Student: The starting design is an 89-residue minibinder against a TetR/AcrR family transcriptional regulator C-terminal domain-containing protein.

Target: MATRPLLGPNSLARSEYFYAVLDRAGLEGPRVTAAVGSLTYYGKGYAATENIWRGLRHDPAQEAELRDQAQRFIDRRAAAHPALARHAQLTNGDFDGSFALGLETILDGIEARIGR

Starting design: GIDDDEPMSPEEAIERIREEMEKQMKKNRHSGGGGPRSFFAIFILLQMLKAVENGEIPMSPEDEEELLSILSKMRSEDPSLFALALSLV

In silico complex, binder last:
């Protein structure tokens, strides 16, 4: 059974880089750790689903069809969960765009805390 | 810190972090993969099934059968991702 990659030596160097950059920019106190944590958990969560995906045989067309079936099922029940139906976007195939939107949300929050 | 004698603008810091995060994610990206969205599709449907089973929402027998059919196909297509989603419900 394939396993997720273990934390390598570059992960510590990446953490040090984020700490140093944010410290140099003027983020202070426990906000530095919180910011690095938020970036780390976001990146790891996104990568974990990608790594599991890469470790299995997949039919991309069948995978996309199952996401489409899920979206249609949710849409037919929109009255019960209207916000979920409106926003889930399970058929959206733009991974880089979706990653970037979440990252920008985190980065905007970090930037707002610098020098405050 | 003492180590940070050279200040950096907030804009430069954010850009450096963005570049590193995007570099790491692009290195891990693969064609045809819908991992995070496939995960959320499974996760959402499992939460709906749990809510139906707990009596928190009503669902017709026809809709419940369809939900179970979709989930069964998802489990067959990607058992490890399904197990991950199930562990979080």
């Amino acid at each position: 059974m394939a396993t997720r990659p273990l934390l390598g030596p570059n992960s510590l160097a990446r953490s040090e880089y984020f700490y140093a950059v944010l410290d140099r920019a003027g983020l202070e106190g426990p906000r530095v750790t919180a910011a690095v944590g938020s970036l780390t958990y976001y990146g790891k969560g996104y990568a974990a689903t990608e790594n599991i995906w890469r470790g299995l045989r997949h039919d991309p067309a069948q995978e996309a069809e199952l996401r489409d079936q899920a979206q249609r099922f949710i849409d037919r029940r929109a009255a019960a969960h209207p916000a979920l139906a409106r926003h889930a976007q399970l058929t959206n195939g733009d991974f880089d765009g979706s990653f970037a939107l979440g990252l920008e949300t985190i980065l905007d929050g970090i930037e707002a805390r610098i020098g405050r | 810190g003492i180590d940070d004698d050279e200040p950096m603008s907030p804009e430069e810091a954010i850009e450096r972090i963005r570049e590193e995060m995007e570099k790491q994610m692009k290195k891990n990206r693969h064609s045809g993969g819908g991992g995070p969205r496939s995960f959320f599709a499974i996760f959402i449907l499992l939460q709906m099934l749990k809510a139906v089973e707990n009596g928190e929402i009503p669902m017709s027998p026809e809709d419940e059968e369809e939900l179970l059919s979709i989930l069964s196909k998802m489990r067959s297509e990607d058992p490890s991702l399904f197990a991950l989603a199930l562990s979080l419900v």

How does it sit?

Tutor: The structures and binding effects here are all computed, with none measured at the bench. Binder helix 1 lays I14, I17, M21 and M25 on a hydrophobic patch that includes target F18, L39, F99 and L107. Helix 2 meets target I74, L84 and L90, helix 3 follows target L66 and F73, and helix 4 touches target T49.

Student: Binder I44 rests on target I74 and L84, and binder I70 on target Q69 and F73. What does I44→N + I70→E do?

Tutor: It is predicted to be strongly deleterious. No reliable binding pose emerges. Putting polar groups against hydrophobic surfaces is the likely cost, though the two edits cannot be separated.

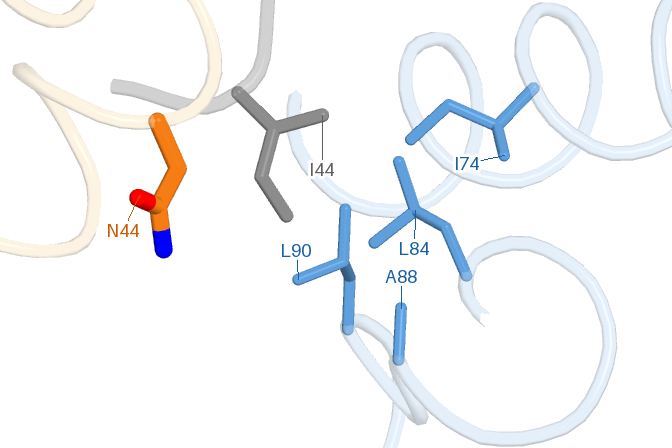
I44→N near target I74, L84 and L90, with the candidate overlaid on the earlier pose, the old side chain gray, the new orange and target residues blue. Dashes in these pictures mark polar contacts in a single prediction; the text follows the consensus of the predictions, so the two can differ.

Student: And E11→N + E66→M? Binder E11 sits near the like-charged target E111, while binder E66 touches target F73 and forms a salt bridge with target R76.

Tutor: This too is predicted to be strongly deleterious, and the binder cannot be placed with confidence. Removing the acid beside target R76 may contribute.

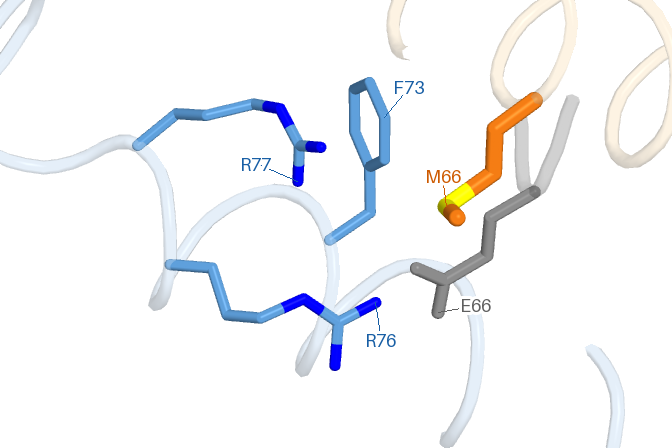
E66→M beside target F73, R76 and R77.

Student: E11→S + S38→D changes E11 again, along with a helix 2 serine that hydrogen-bonds to target E63 and touches target R67.

Tutor: That candidate is predicted to be strongly deleterious. S11 hardly reaches target E111. D38 pairs with target R67 but lies near target E63, so repulsion may outweigh the gain. Binder E20 also loses its salt bridge to target R14.

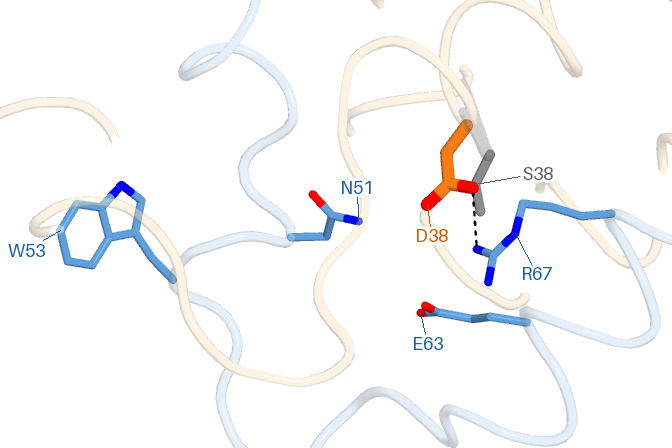
S38→D with target E63 and R67.

Student: What about M8→L + I57→E, both in loops? M8 lies against target R24, their backbones hydrogen-bonded, and I57 only grazes target R77 and H81.

Tutor: The pair is predicted to be beneficial and becomes the working design. L8 keeps the old contacts and adds target V21 and A25. E57 forms a salt bridge with target R77 and a hydrogen bond with target H81. Wider hydrophobic coverage, better polar pairing or both could be responsible.

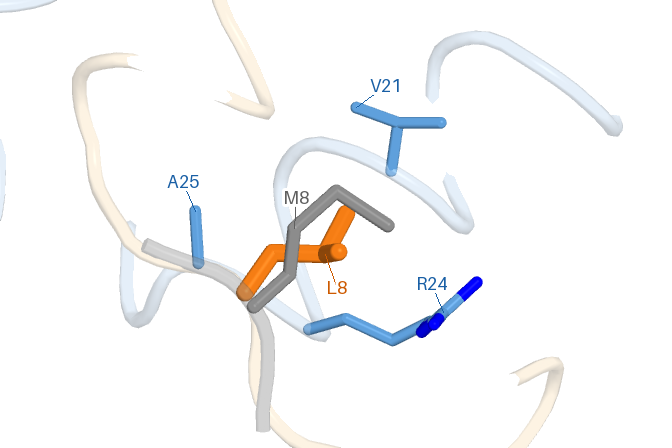
M8→L against target V21, R24 and A25.

Student: D4→A + R29→K is also in loops. D4 has a backbone hydrogen bond with target R24, while R29 touches target F95 and pairs with target D96.

Tutor: It is predicted to be beneficial, so both edits carry forward. A4 scarcely meets target R24, and K29 keeps the salt bridge. These contacts do not explain the gain.

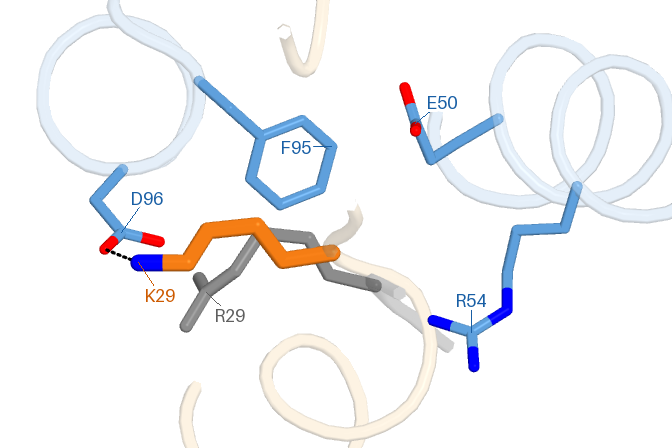
R29→K near target F95 and D96.

Student: How does L8→I + I44→L fare? L8 covers target V21, R24 and A25, and I44 covers target I74 and L84.

Tutor: Relative to the working design, it is predicted to be deleterious. Both positions keep their partners, although binder S38 loses target R67. Leucine and isoleucine branch differently, so shape may matter at either site.

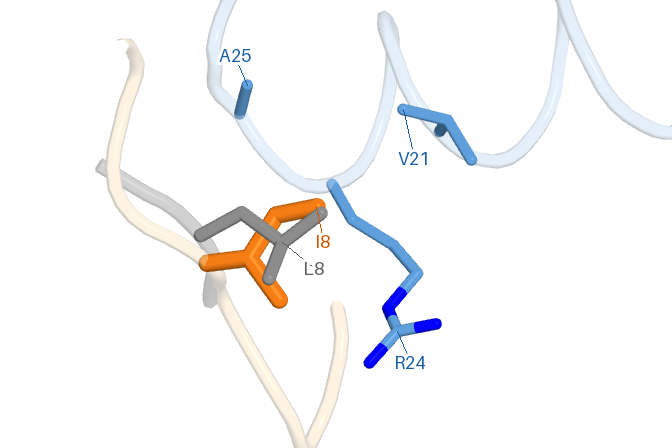
L8→I beside target V21, R24 and A25.

Student: In R18→Y + K73→E, the helix 1 arginine starts out on target L107, and the helix 3 lysine on target L66.

Tutor: The combination is predicted to be deleterious. Y18 adds target L103, and E73 still touches target L66. Both edits remove positive charge, which may be unwelcome near acids such as target E104 and E63.

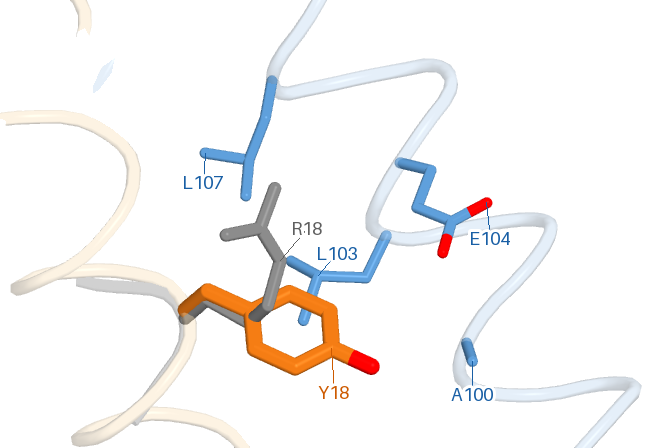
R18→Y among target L103, E104 and L107.

Student: What of E57→I + K73→D? E57 engages target R77 and H81, and K73 leans on target L66.

Tutor: It is predicted to be deleterious. I57 makes no lasting contact, and the short D73 only brushes target L66. Either loss could account for the result.

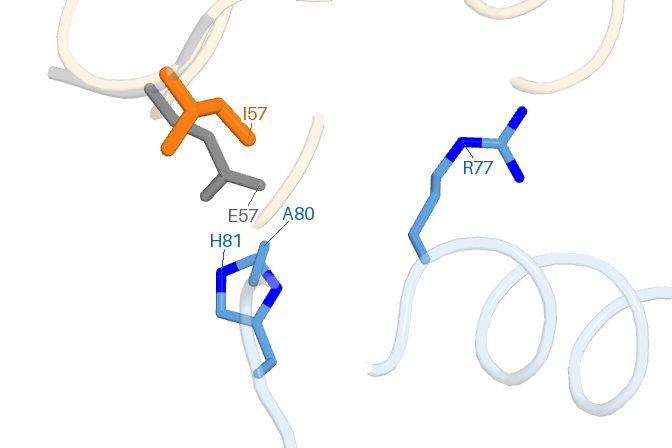
E57→I near target R77, A80 and H81.

Student: Take K29→H + G32→W + G33→N + E57→Q, all in loops. K29 pairs with target D96 and E57 with target R77, while the glycines make little contact.

Tutor: Together they are predicted to be deleterious. W32 reaches target W53, H58 and P60, and N33 hydrogen-bonds to target D96. However, H29 and Q57 give up their salt bridges, which may cost more than the new contacts return.

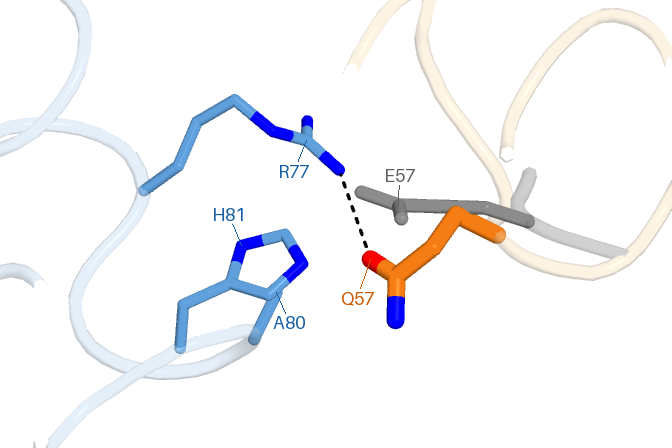
E57→Q beside target R77, A80 and H81.

Student: And E57→N + L67→F, changing that same glutamate and a helix 3 leucine resting on target F73?

Tutor: This is predicted to be strongly deleterious. N57 hydrogen-bonds with target R77 and H81 but cannot form the salt bridge. F67 stays on target F73 while binder I70 loses it, suggesting that the larger ring disturbs neighboring packing.

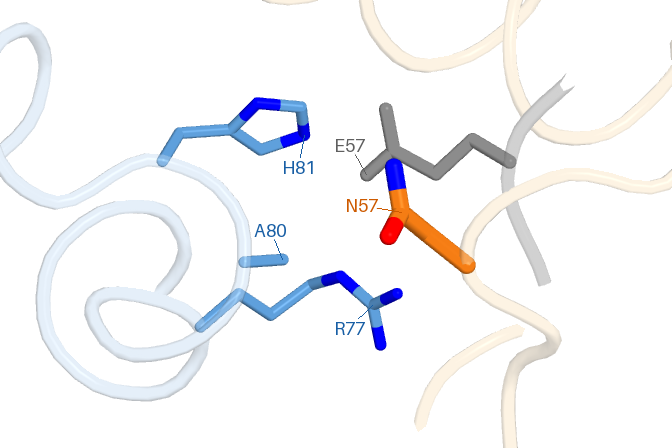
E57→N with target R77, A80 and H81.

Student: How about D3→N + E6→D + F40→L + M74→F? In the opening loop, D3 grazes target R24 and E6 has a backbone hydrogen bond to it. F40 in helix 2 skims target L90, and M74 in helix 3 touches target L66.

Tutor: The set is predicted to be beneficial and joins the working design. N3 has no persistent contact, and D6 keeps the hydrogen bond. L40 settles on target L90, and F74 spans target L66 and R67. Closer packing is a plausible reason, but no single edit can be credited.

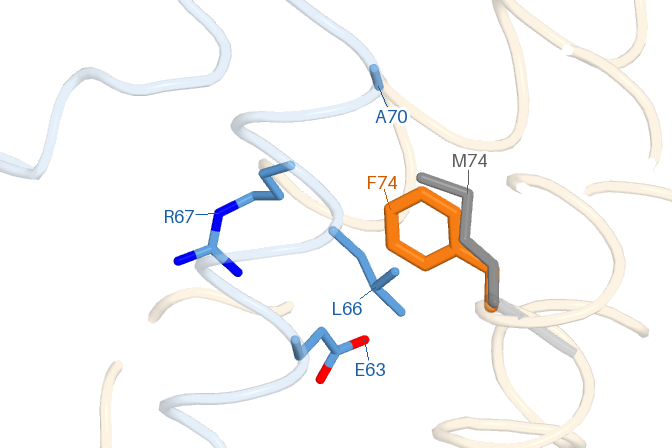
M74→F against target L66 and R67.

Student: E77→H + D78→Y falls where helix 3 ends. E77 touches target H58, D59, Q62, E63 and L66. D78 pairs with target R54 but sits near the acidic target E63.

Tutor: That is predicted to be neutral, so the working design stays. H77 keeps only target Q62. Y78 lies against target W53, E63 and L66 and adds hydrogen bonds, perhaps offsetting the lost salt bridge.

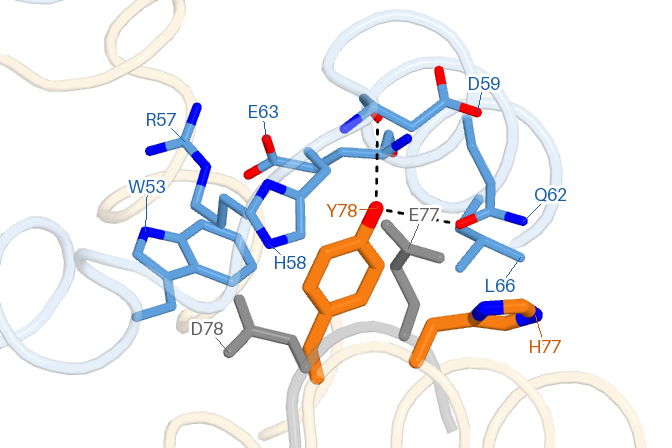
E77→H + D78→Y among target W53, D59, Q62, E63 and L66.

Student: Consider R18→M + F39→Y + L40→I + L81→I. R18 now pairs with target E104 and touches target L107. F39 meets target T49, L40 meets target L90, and L81 in helix 4 meets target T49 and I52.

Tutor: The candidate is predicted to be strongly deleterious. Those packing partners remain, with I40 adding target F95 and I81 adding target W53. M18 loses the salt bridge, a possible cause that fits the earlier tyrosine result, though neither candidate isolates that position.

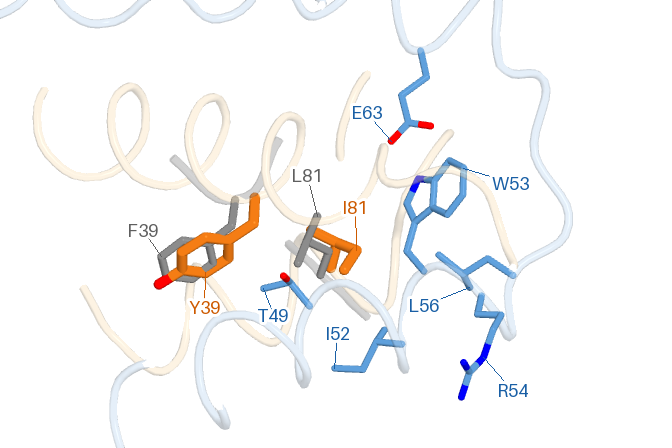
F39→Y + L81→I near target T49, I52 and W53.

Student: What happens with E20→T + P36→E + L40→S + D63→L? E20 and D63 form salt bridges with target R14 and R77, respectively. In helix 2, P36 nestles against target Y46, T49 and E50, and L40 against target L90.

Tutor: It is predicted to be strongly deleterious. The binder shifts and both bridges disappear. T20 touches target Y17 and F18, E36 moves to target A48, S40 leaves target L90, and L63 lands around target L66. Losing charge pairs and nonpolar packing together probably unseats it.

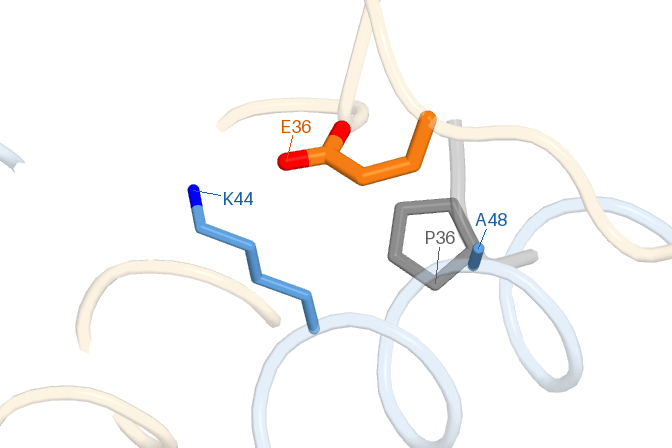
P36→E near target K44 and A48, with the old binder overlaid on the new pose.

Student: And D5→E + E66→R? The loop residue D5 touches target R24, and E66 still engages target F73 and R76.

Tutor: These edits are predicted to be strongly deleterious. The pose changes, leaving E5 without a stable partner and R66 on target Q62 and L66. Arginine would plausibly repel target R76, and the earlier methionine candidate also hints that this acid matters.

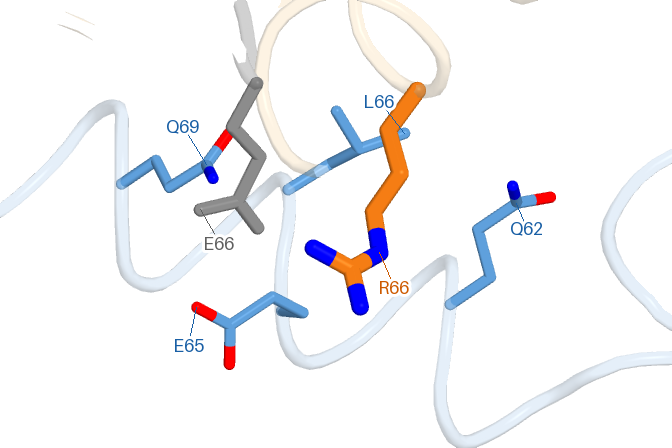
E66→R near target Q62 and L66, with the old binder overlaid on the new pose.

Student: Q24→M + N28→S lies in helix 1. Q24 touches target R14, and N28 touches target A47 and N51, with a backbone hydrogen bond to the latter.

Tutor: The pair is predicted to be neutral and is not kept. M24 adds target G43, while S28 hydrogen-bonds to target N51 but leaves target A47, apparently an even trade.

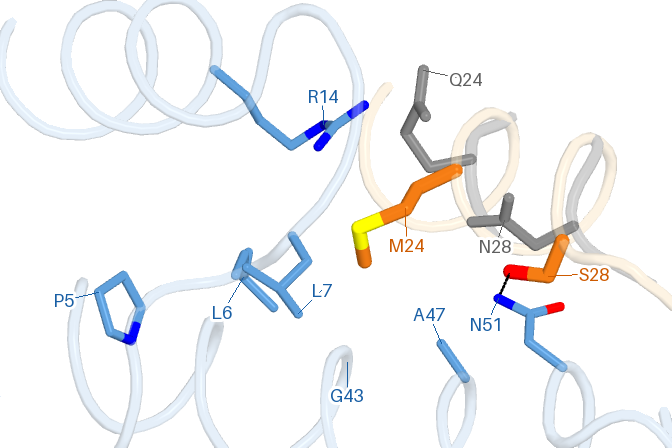
Q24→M + N28→S with target R14, G43, A47 and N51.

Student: Which design comes out best overall?

Tutor: The one carrying D3→N + D4→A + E6→D + M8→L + R29→K + F40→L + I57→E + M74→F. Relative to the start, this set is predicted to be strongly beneficial, with a confidently modelled interface.

Final design: GINADDPLSPEEAIERIREEMEKQMKKNKHSGGGGPRSFLAIFILLQMLKAVENGEEPMSPEDEEELLSILSKFRSEDPSLFALALSLV

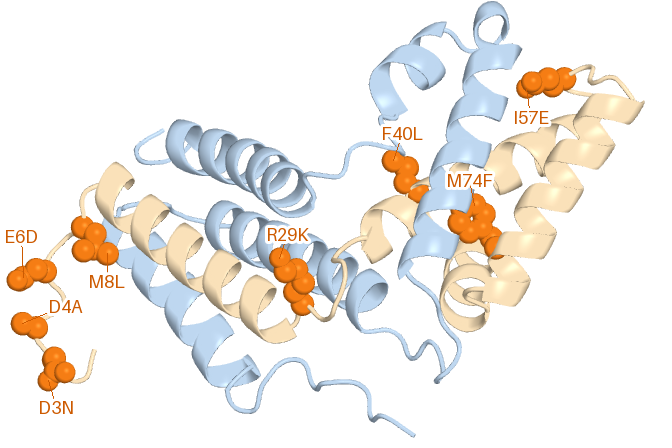
The final complex, with the target pale blue, the binder pale orange and side chains that differ from the start as orange spheres.

Student: So what does this target want from a binder?

Tutor: The predictions favor a hydrophobic core bordered by matched charges. Binder I14, I17, M21 and M25, never edited, cover the patch around target F18, F99 and L107. Binder L8, P36, L40, I44, L67, I70 and F74 supply further nonpolar packing. Around them, the predictions favor acids at binder 20 for target R14, at binder 57 and 63 for target R77, and at binder 66 for target R76. They favor bases at binder 18 and 29, for target E104 and D96.

They disfavor polar residues in the core, an acid at binder 38 or 73, extra bulk at binder 67, and giving up salt bridges merely for more contact. Since every candidate combines edits, each single-position preference remains an inference.